The target is the methicillin resistance regulatory protein MecI from Bacteroidota.

Target sequence: MYLCAINISCMEKLTAKEEEVLGLFWKKGPLYVREIVELYEDPKPHFNTISTIVRALEEKGYVGHTPKGKSYQYYAIVAEEDMGKKSLSSIVGRYFKNSYLRVVSSLVEDGNIPVEDLRKLLDEVEKSHNNKTD

Starting antibody Fv: VH: QITLKESGPTLVKPTQTLTLTCSFSGFSLETDEVDVGWIRQPPGKALEWLALIMFTGFKRHTTSLKTRLTISKDTSKNQVVLTMTNMDPVDTATYYCARDGELGSEERIVFDIWGQGTTVTVSS VL: ELVLTQPPSVSAAPGQKVTISCSGSSSDFADLDVSWYQQLPGTAPKLLIYDNDERASGIPDRFSGSKSGTSATLGITGLQTGDEADYYCGTTDGTGTAVVFGGGTELTVL

Predicted starting complex, target first:
Amino acid sequence: MYLCAINISCMEKLTAKEEEVLGLFWKKGPLYVREIVELYEDPKPHFNTISTIVRALEEKGYVGHTPKGKSYQYYAIVAEEDMGKKSLSSIVGRYFKNSYLRVVSSLVEDGNIPVEDLRKLLDEVEKSHNNKTD
Amino acid sequence: QITLKESGPTLVKPTQTLTLTCSFSGFSLETDEVDVGWIRQPPGKALEWLALIMFTGFKRHTTSLKTRLTISKDTSKNQVVLTMTNMDPVDTATYYCARDGELGSEERIVFDIWGQGTTVTVSS
Amino acid sequence: ELVLTQPPSVSAAPGQKVTISCSGSSSDFADLDVSWYQQLPGTAPKLLIYDNDERASGIPDRFSGSKSGTSATLGITGLQTGDEADYYCGTTDGTGTAVVFGGGTELTVL
Repeated sequence: MYLCAINISCMEKLTAKEEEVLGLFWKKGPLYVREIVELYEDPKPHFNTISTIVRALEEKGYVGHTPKGKSYQYYAIVAEEDMGKKSLSSIVGRYFKNSYLRVVSSLVEDGNIPVEDLRKLLDEVEKSHNNKTD
Repeated sequence: QITLKESGPTLVKPTQTLTLTCSFSGFSLETDEVDVGWIRQPPGKALEWLALIMFTGFKRHTTSLKTRLTISKDTSKNQVVLTMTNMDPVDTATYYCARDGELGSEERIVFDIWGQGTTVTVSS
Repeated sequence: ELVLTQPPSVSAAPGQKVTISCSGSSSDFADLDVSWYQQLPGTAPKLLIYDNDERASGIPDRFSGSKSGTSATLGITGLQTGDEADYYCGTTDGTGTAVVFGGGTELTVL
């Protein structure tokens, strides 16, 4: 289980349940724990179970809160895009020798990225790069 | 002083729809972060929770009556409305609204202020 | 679904102590917090106790609450004739969005 004692990547790692709950904030915006409970299908999770997960996310720096009466309204601090980039970087480092180009090559070979779409992307990037000081 | 007051018909016929209004003074549904609930009590019987509307607008209804109940709020009028369809003589009760205010541990529902209740008789 | 069970009635003489129990039908109740409500004859309920043992504002200290496991208790000492009422326990369920009341206890002061 444990990569966390001395590893910065492990300190930011989320459990599957923590990732699931974080995703609800990206989807719905700010939420109270009892609202998160209501988003689940029956049987509903216990309030304390969800509260523990949300507080773990807060301790790890993924969510913050605003006090509202006797409740706390929680919100995501870490954007979904940034979480995706972190996860991709980990996969690239672990399985692709830190080469993003190996990932792209693999996806083209597998047919997940049509060559035409890749060409369009290159064209758009070149336009953006040429116009960046404008 | 914080007060809640229920209003609506005192007599309805079977199959009719009951609409009850809870009006508030001393706090604001628009700016205060409170929940409002409805509870009923048939004559000589126990309290039965019916529904809750949270300050965020989230709603919950008792499972057994969920298809018959609608709860809503109008923050501009400082009111909460309960609607109950297809009334039956067994629904004869005193109906209370109550506030879930600032008391209690995080997210516990504690009804700290109650209205005086309105008695509704369902009879042909 | 959680059911809260209370004795239907209790009685004691003025000046005495009485306790009213509230038992939950599910082990989940052990992790929930109990409120107690007093309903004097012909009146709306009034909050007495919340969070198992916290008195609401204006409630004298002869009213007390406790909870252990799946059982909660309301205690009333120095019993007065004005304490004759129905007493209800209540709790927020495990989802945090619904409320369950006990069946109520009629207190008679002899």

All structures and outcomes here are computed, and experiments might show something different.

The first trial, light T97K (numbered sequentially along each chain), makes the antibody less likely to bind, by the model. In the starting design, light Thr97 in CDR-L3 rests against target Arg34 and Glu38 and hydrogen bonds to the glutamate. The variant has no reliable modelled arrangement, so its contacts are unknown. Lysine could in principle pair with target Glu38, but its length and a positive charge near Arg34 may outweigh that. The starting design is kept.

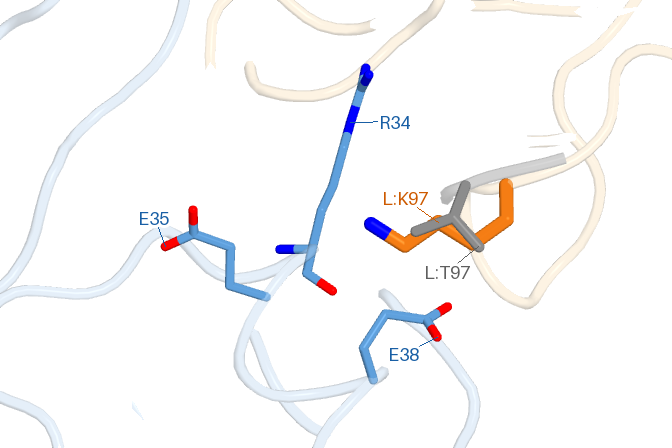
Light T97K beside target Arg34, Glu35 and Glu38, with the old side chain in gray, the new one in orange and target residues in blue. Each close-up shows one of several predicted models, with close polar atoms joined by dashes; a bond that most other predictions lack is treated as absent in the text.

With heavy L103Y + light D28H, predicted binding becomes much less likely. Heavy Leu103 hydrogen bonds through its backbone to target Lys70, while light Asp28 only grazes target His46. The model cannot place the variant with confidence. A bulkier ring might disturb CDR-H3, or the acid near target His46 might matter, but the two effects cannot be separated.

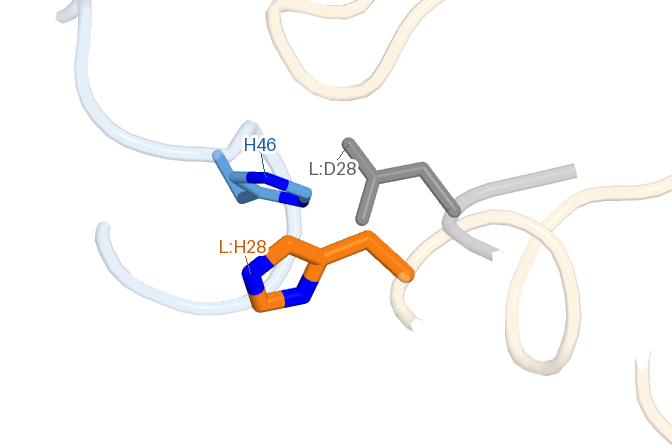
Light D28H beside target His46.

Heavy E107L + light T97K is much less likely to bind than the starting design, by the model. Heavy Glu107 lies against target Arg34 and Phe47, so this pair removes a negative charge near the arginine and adds a positive one. No dependable structure results. The drop exceeds that for light T97K alone, suggesting that the leucine adds a cost of its own in this setting.

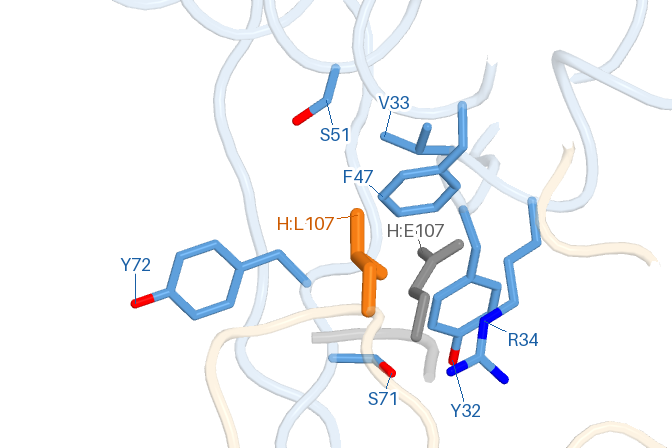
Heavy E107L with nearby target residues, including Arg34, Phe47 and Tyr72.

Heavy D35Q + light L32Y leaves the modelled likelihood of binding about the same. Heavy Asp35 forms a salt bridge with target Arg34, whereas glutamine only brushes target Lys70. Light Leu32 has no stable contact, and tyrosine just reaches target His46. Heavy Asp100 also loses its bridge to target Arg34, and heavy Thr56 its contacts with target Glu35. The contacts do not explain why these losses cost so little. Neither change is kept.

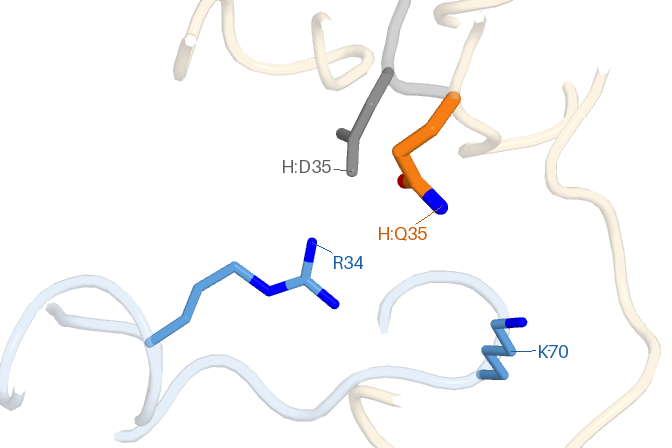
Heavy D35Q with target Arg34 and Lys70.

Light T95V is about as likely to bind as the starting design, by the model. Valine resembles threonine in shape and sits against the same target residues, Val37 and Lys44, so the hydroxyl appears dispensable. Elsewhere, gains such as a hydrogen bond from light Asp28 to target His46 accompany some lost packing. Threonine stays.

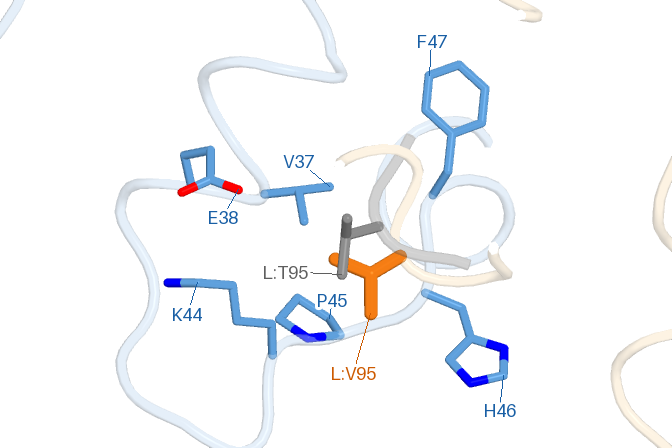
Light T95V among target residues including Val37, Lys44 and His46.

For heavy D35K + light D31A, the model finds binding much less likely and settles on no trustworthy complex. Light Asp31 has no lasting target contact, while heavy Asp35 pairs with target Arg34. Since neutral glutamine is tolerated at heavy position 35, repulsion between lysine and arginine is a more plausible cause than the missing salt bridge alone, though the light change may contribute.

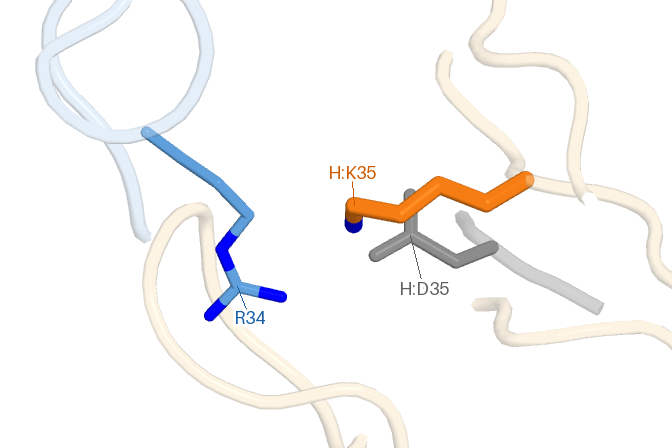
Heavy D35K beside target Arg34.

Heavy F58M + light G94H is more likely to bind, by the model, and becomes the best design so far. Heavy Phe58 in CDR-H2 touches only target Glu35, whereas the flexible methionine lies along Arg34, Glu35 and Glu38 of that helix. Light His94 retains glycine's backbone hydrogen bond with target Phe47, adds one to the backbone of Lys44 and leans on His46. Either change could account for the gain, which comes despite heavy Glu33 losing its polar links to target Lys68 and Gly69, and heavy Asp100 its bridge to target Arg34.

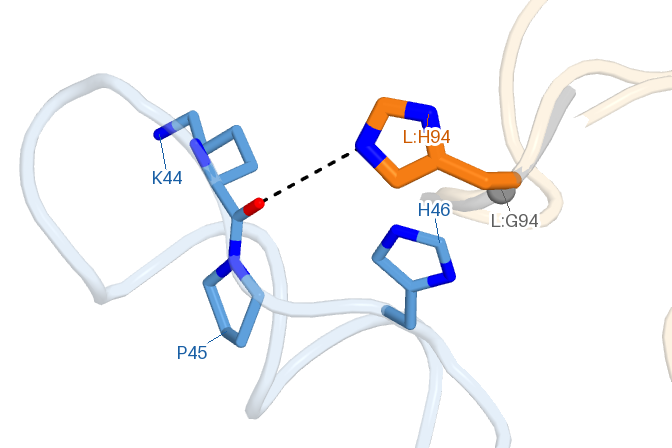
Light G94H with target Lys44, Pro45 and His46.

Adding heavy R108S makes binding more likely in the model, and the change is carried forward. Both residues hydrogen bond to target Lys70 through the backbone, so the contacts offer no direct explanation. Removing a long, positive side chain near that lysine may ease repulsion or crowding.

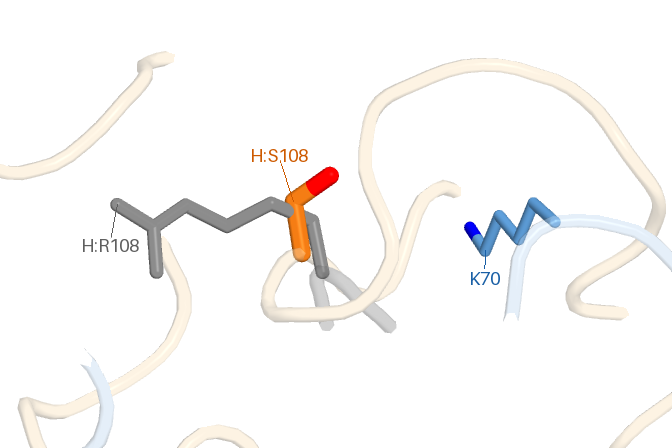
Heavy R108S beside target Lys70.

Heavy E33N + light G96D is predicted to be much less likely to bind than the best design so far. Heavy position 33 exchanges contact with target Lys68 for a hydrogen bond to target Tyr32. Light Gly96 has a backbone hydrogen bond to target Arg34, but aspartate holds no consistent contact despite its complementary charge. Glycine may permit a loop shape that aspartate disfavors, and losing the acid near target Lys68 may also hurt.

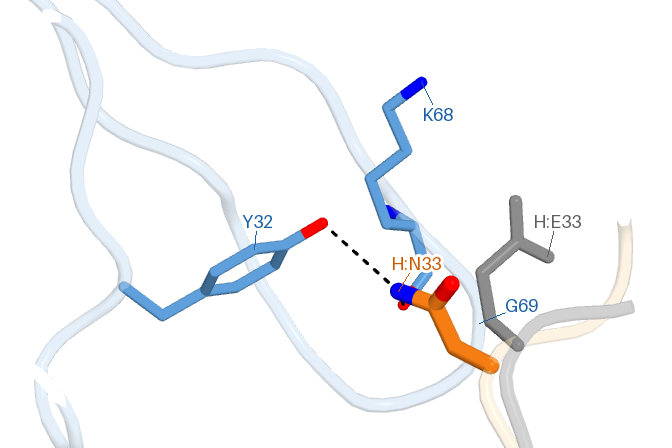
Heavy E33N with target Tyr32, Lys68 and Gly69.

Heavy T56W + E107D yields an antibody that the model considers more likely to bind, and both changes are kept. Heavy Thr56 touches only target Tyr32 at this stage, while tryptophan spans Tyr32, Arg34 and Glu35. Its broad ring is suited to covering an aromatic neighbor and the carbon stems of charged side chains. The shorter heavy Asp107 still meets target Phe47, and heavy Glu106 gains a backbone hydrogen bond to target Arg34, so the benefit may come from either loop.

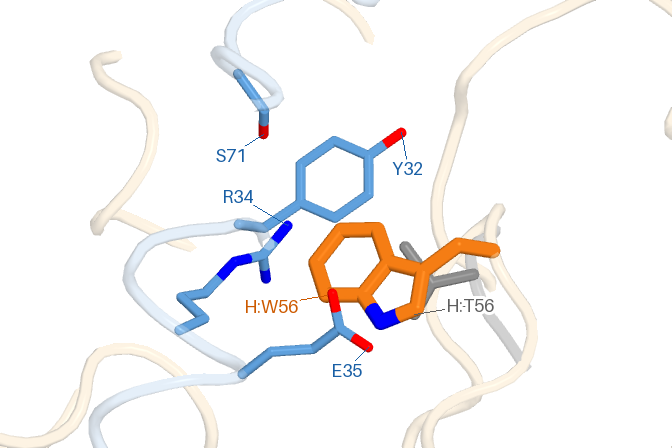
Heavy T56W with target Tyr32, Arg34, Glu35 and Ser71.

After heavy F55M + G101L, binding is much less likely, by the model. Heavy Phe55 fits against target Tyr32, Lys68 and Ser71, and methionine loses the serine contact. Heavy position 101 only skims target Lys70 before and after, but a backbone hydrogen bond to that lysine shifts from heavy Leu103 to Ser105. The missing ring, a rearranged CDR-H3 or both may be responsible.

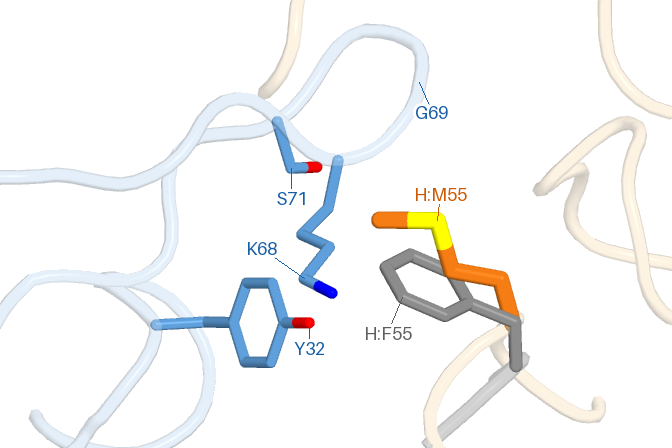
Heavy F55M with target Tyr32, Lys68, Gly69 and Ser71.

Heavy F55Y + D107N is less likely to bind than the best design so far, according to the model. Tyrosine adds hydrogen bonds to target Tyr32 and the backbone of Lys68 but gives up Ser71, while asparagine stays against target Phe47. Further hydrogen bonds appear elsewhere, so the contacts alone do not explain the decline. Burying a hydroxyl or removing a negative charge may cost more than the new bonds return.

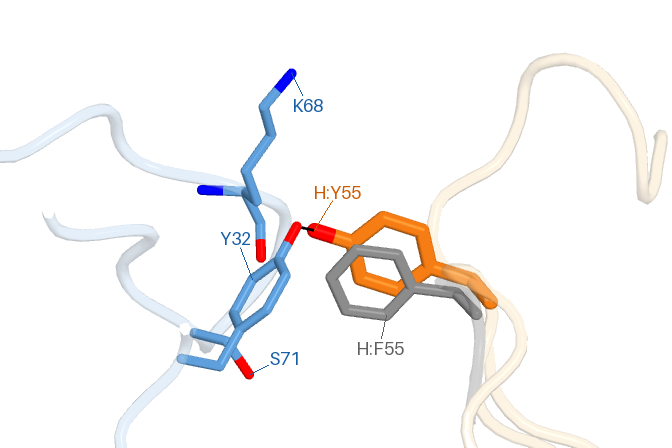
Heavy F55Y with target Tyr32, Lys68 and Ser71.

Heavy W56T + light H94G, which restores two starting residues, makes modelled binding much less likely. Threonine does not reach target Arg34, and glycine keeps the backbone bond with target Phe47 but loses Lys44 and His46. Heavy Phe55 and Met58 also lose packing. This supports the value of the two larger side chains as a pair, without showing which matters more.

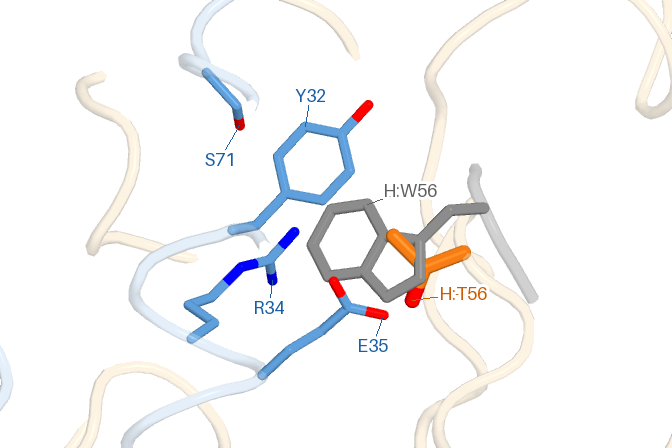
Heavy W56T with target Tyr32, Arg34, Glu35 and Ser71.

With heavy E106T, the antibody is much less likely to bind, by the model. The backbone hydrogen bond to target Arg34 survives, but the short, branched threonine touches target Lys70 instead of Phe47 and Ser71. The salt bridge from heavy Asp35 to target Arg34 and the hydrogen bond from light His94 to target Lys44 also disappear. Glutamate's reach and charge may therefore help seat both chains.

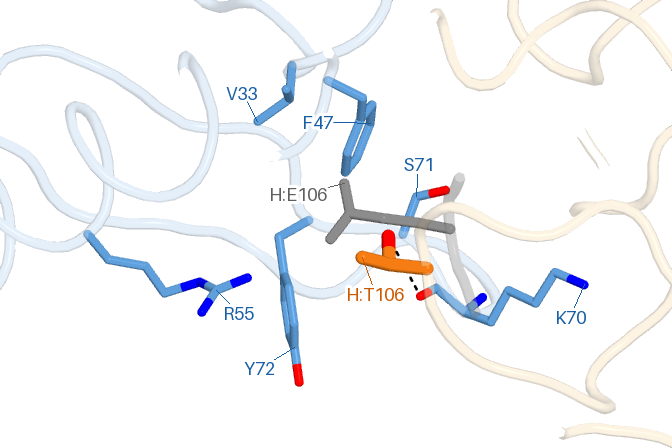
Heavy E106T among target residues including Phe47, Lys70 and Ser71.

The best design overall carries heavy T56W + F58M + E107D + R108S and light G94H. By the model, it is much more likely to bind than the starting design, and its interface is predicted with confidence.

Final antibody Fv: VH: QITLKESGPTLVKPTQTLTLTCSFSGFSLETDEVDVGWIRQPPGKALEWLALIMFWGMKRHTTSLKTRLTISKDTSKNQVVLTMTNMDPVDTATYYCARDGELGSEDSIVFDIWGQGTTVTVSS VL: ELVLTQPPSVSAAPGQKVTISCSGSSSDFADLDVSWYQQLPGTAPKLLIYDNDERASGIPDRFSGSKSGTSATLGITGLQTGDEADYYCGTTDHTGTAVVFGGGTELTVL

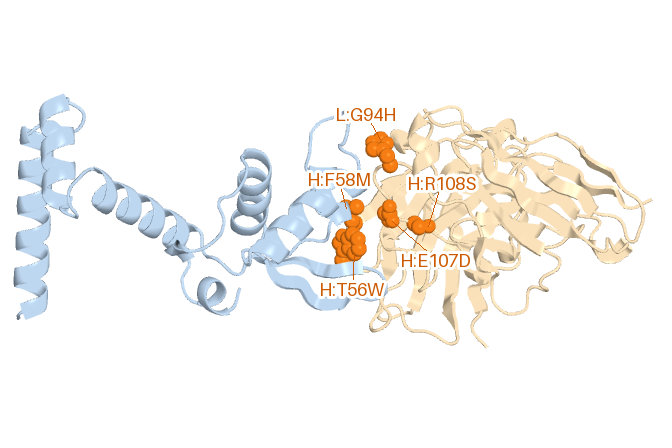
The final complex, with MecI in pale blue, the antibody in pale orange and side chains that differ from the start as orange spheres.

The predictions favor broad packing over target Tyr32 and the helix bearing Arg34, Glu35 and Glu38, supplied by aromatic heavy Phe55 and Trp56 and flexible Met58. They favor an acidic heavy chain surface around target Arg34, Phe47 and Lys70, with the clearest evidence for a long glutamate at heavy position 106 and for serine over arginine at 108. Heavy Asp35, Asp100 and Arg60 provide salt bridges to target Arg34, Lys70 and Glu38, respectively. On the light chain, the preferred design has His94 against the target's Lys44 to Phe47 stretch, a small branched residue at 95, glycine at 96 and Thr97 bonded to target Glu38. The predictions argue against adding lysine near target Arg34 and, less certainly because the changes come in pairs, against replacing heavy Phe55, heavy Gly101 or light Gly96.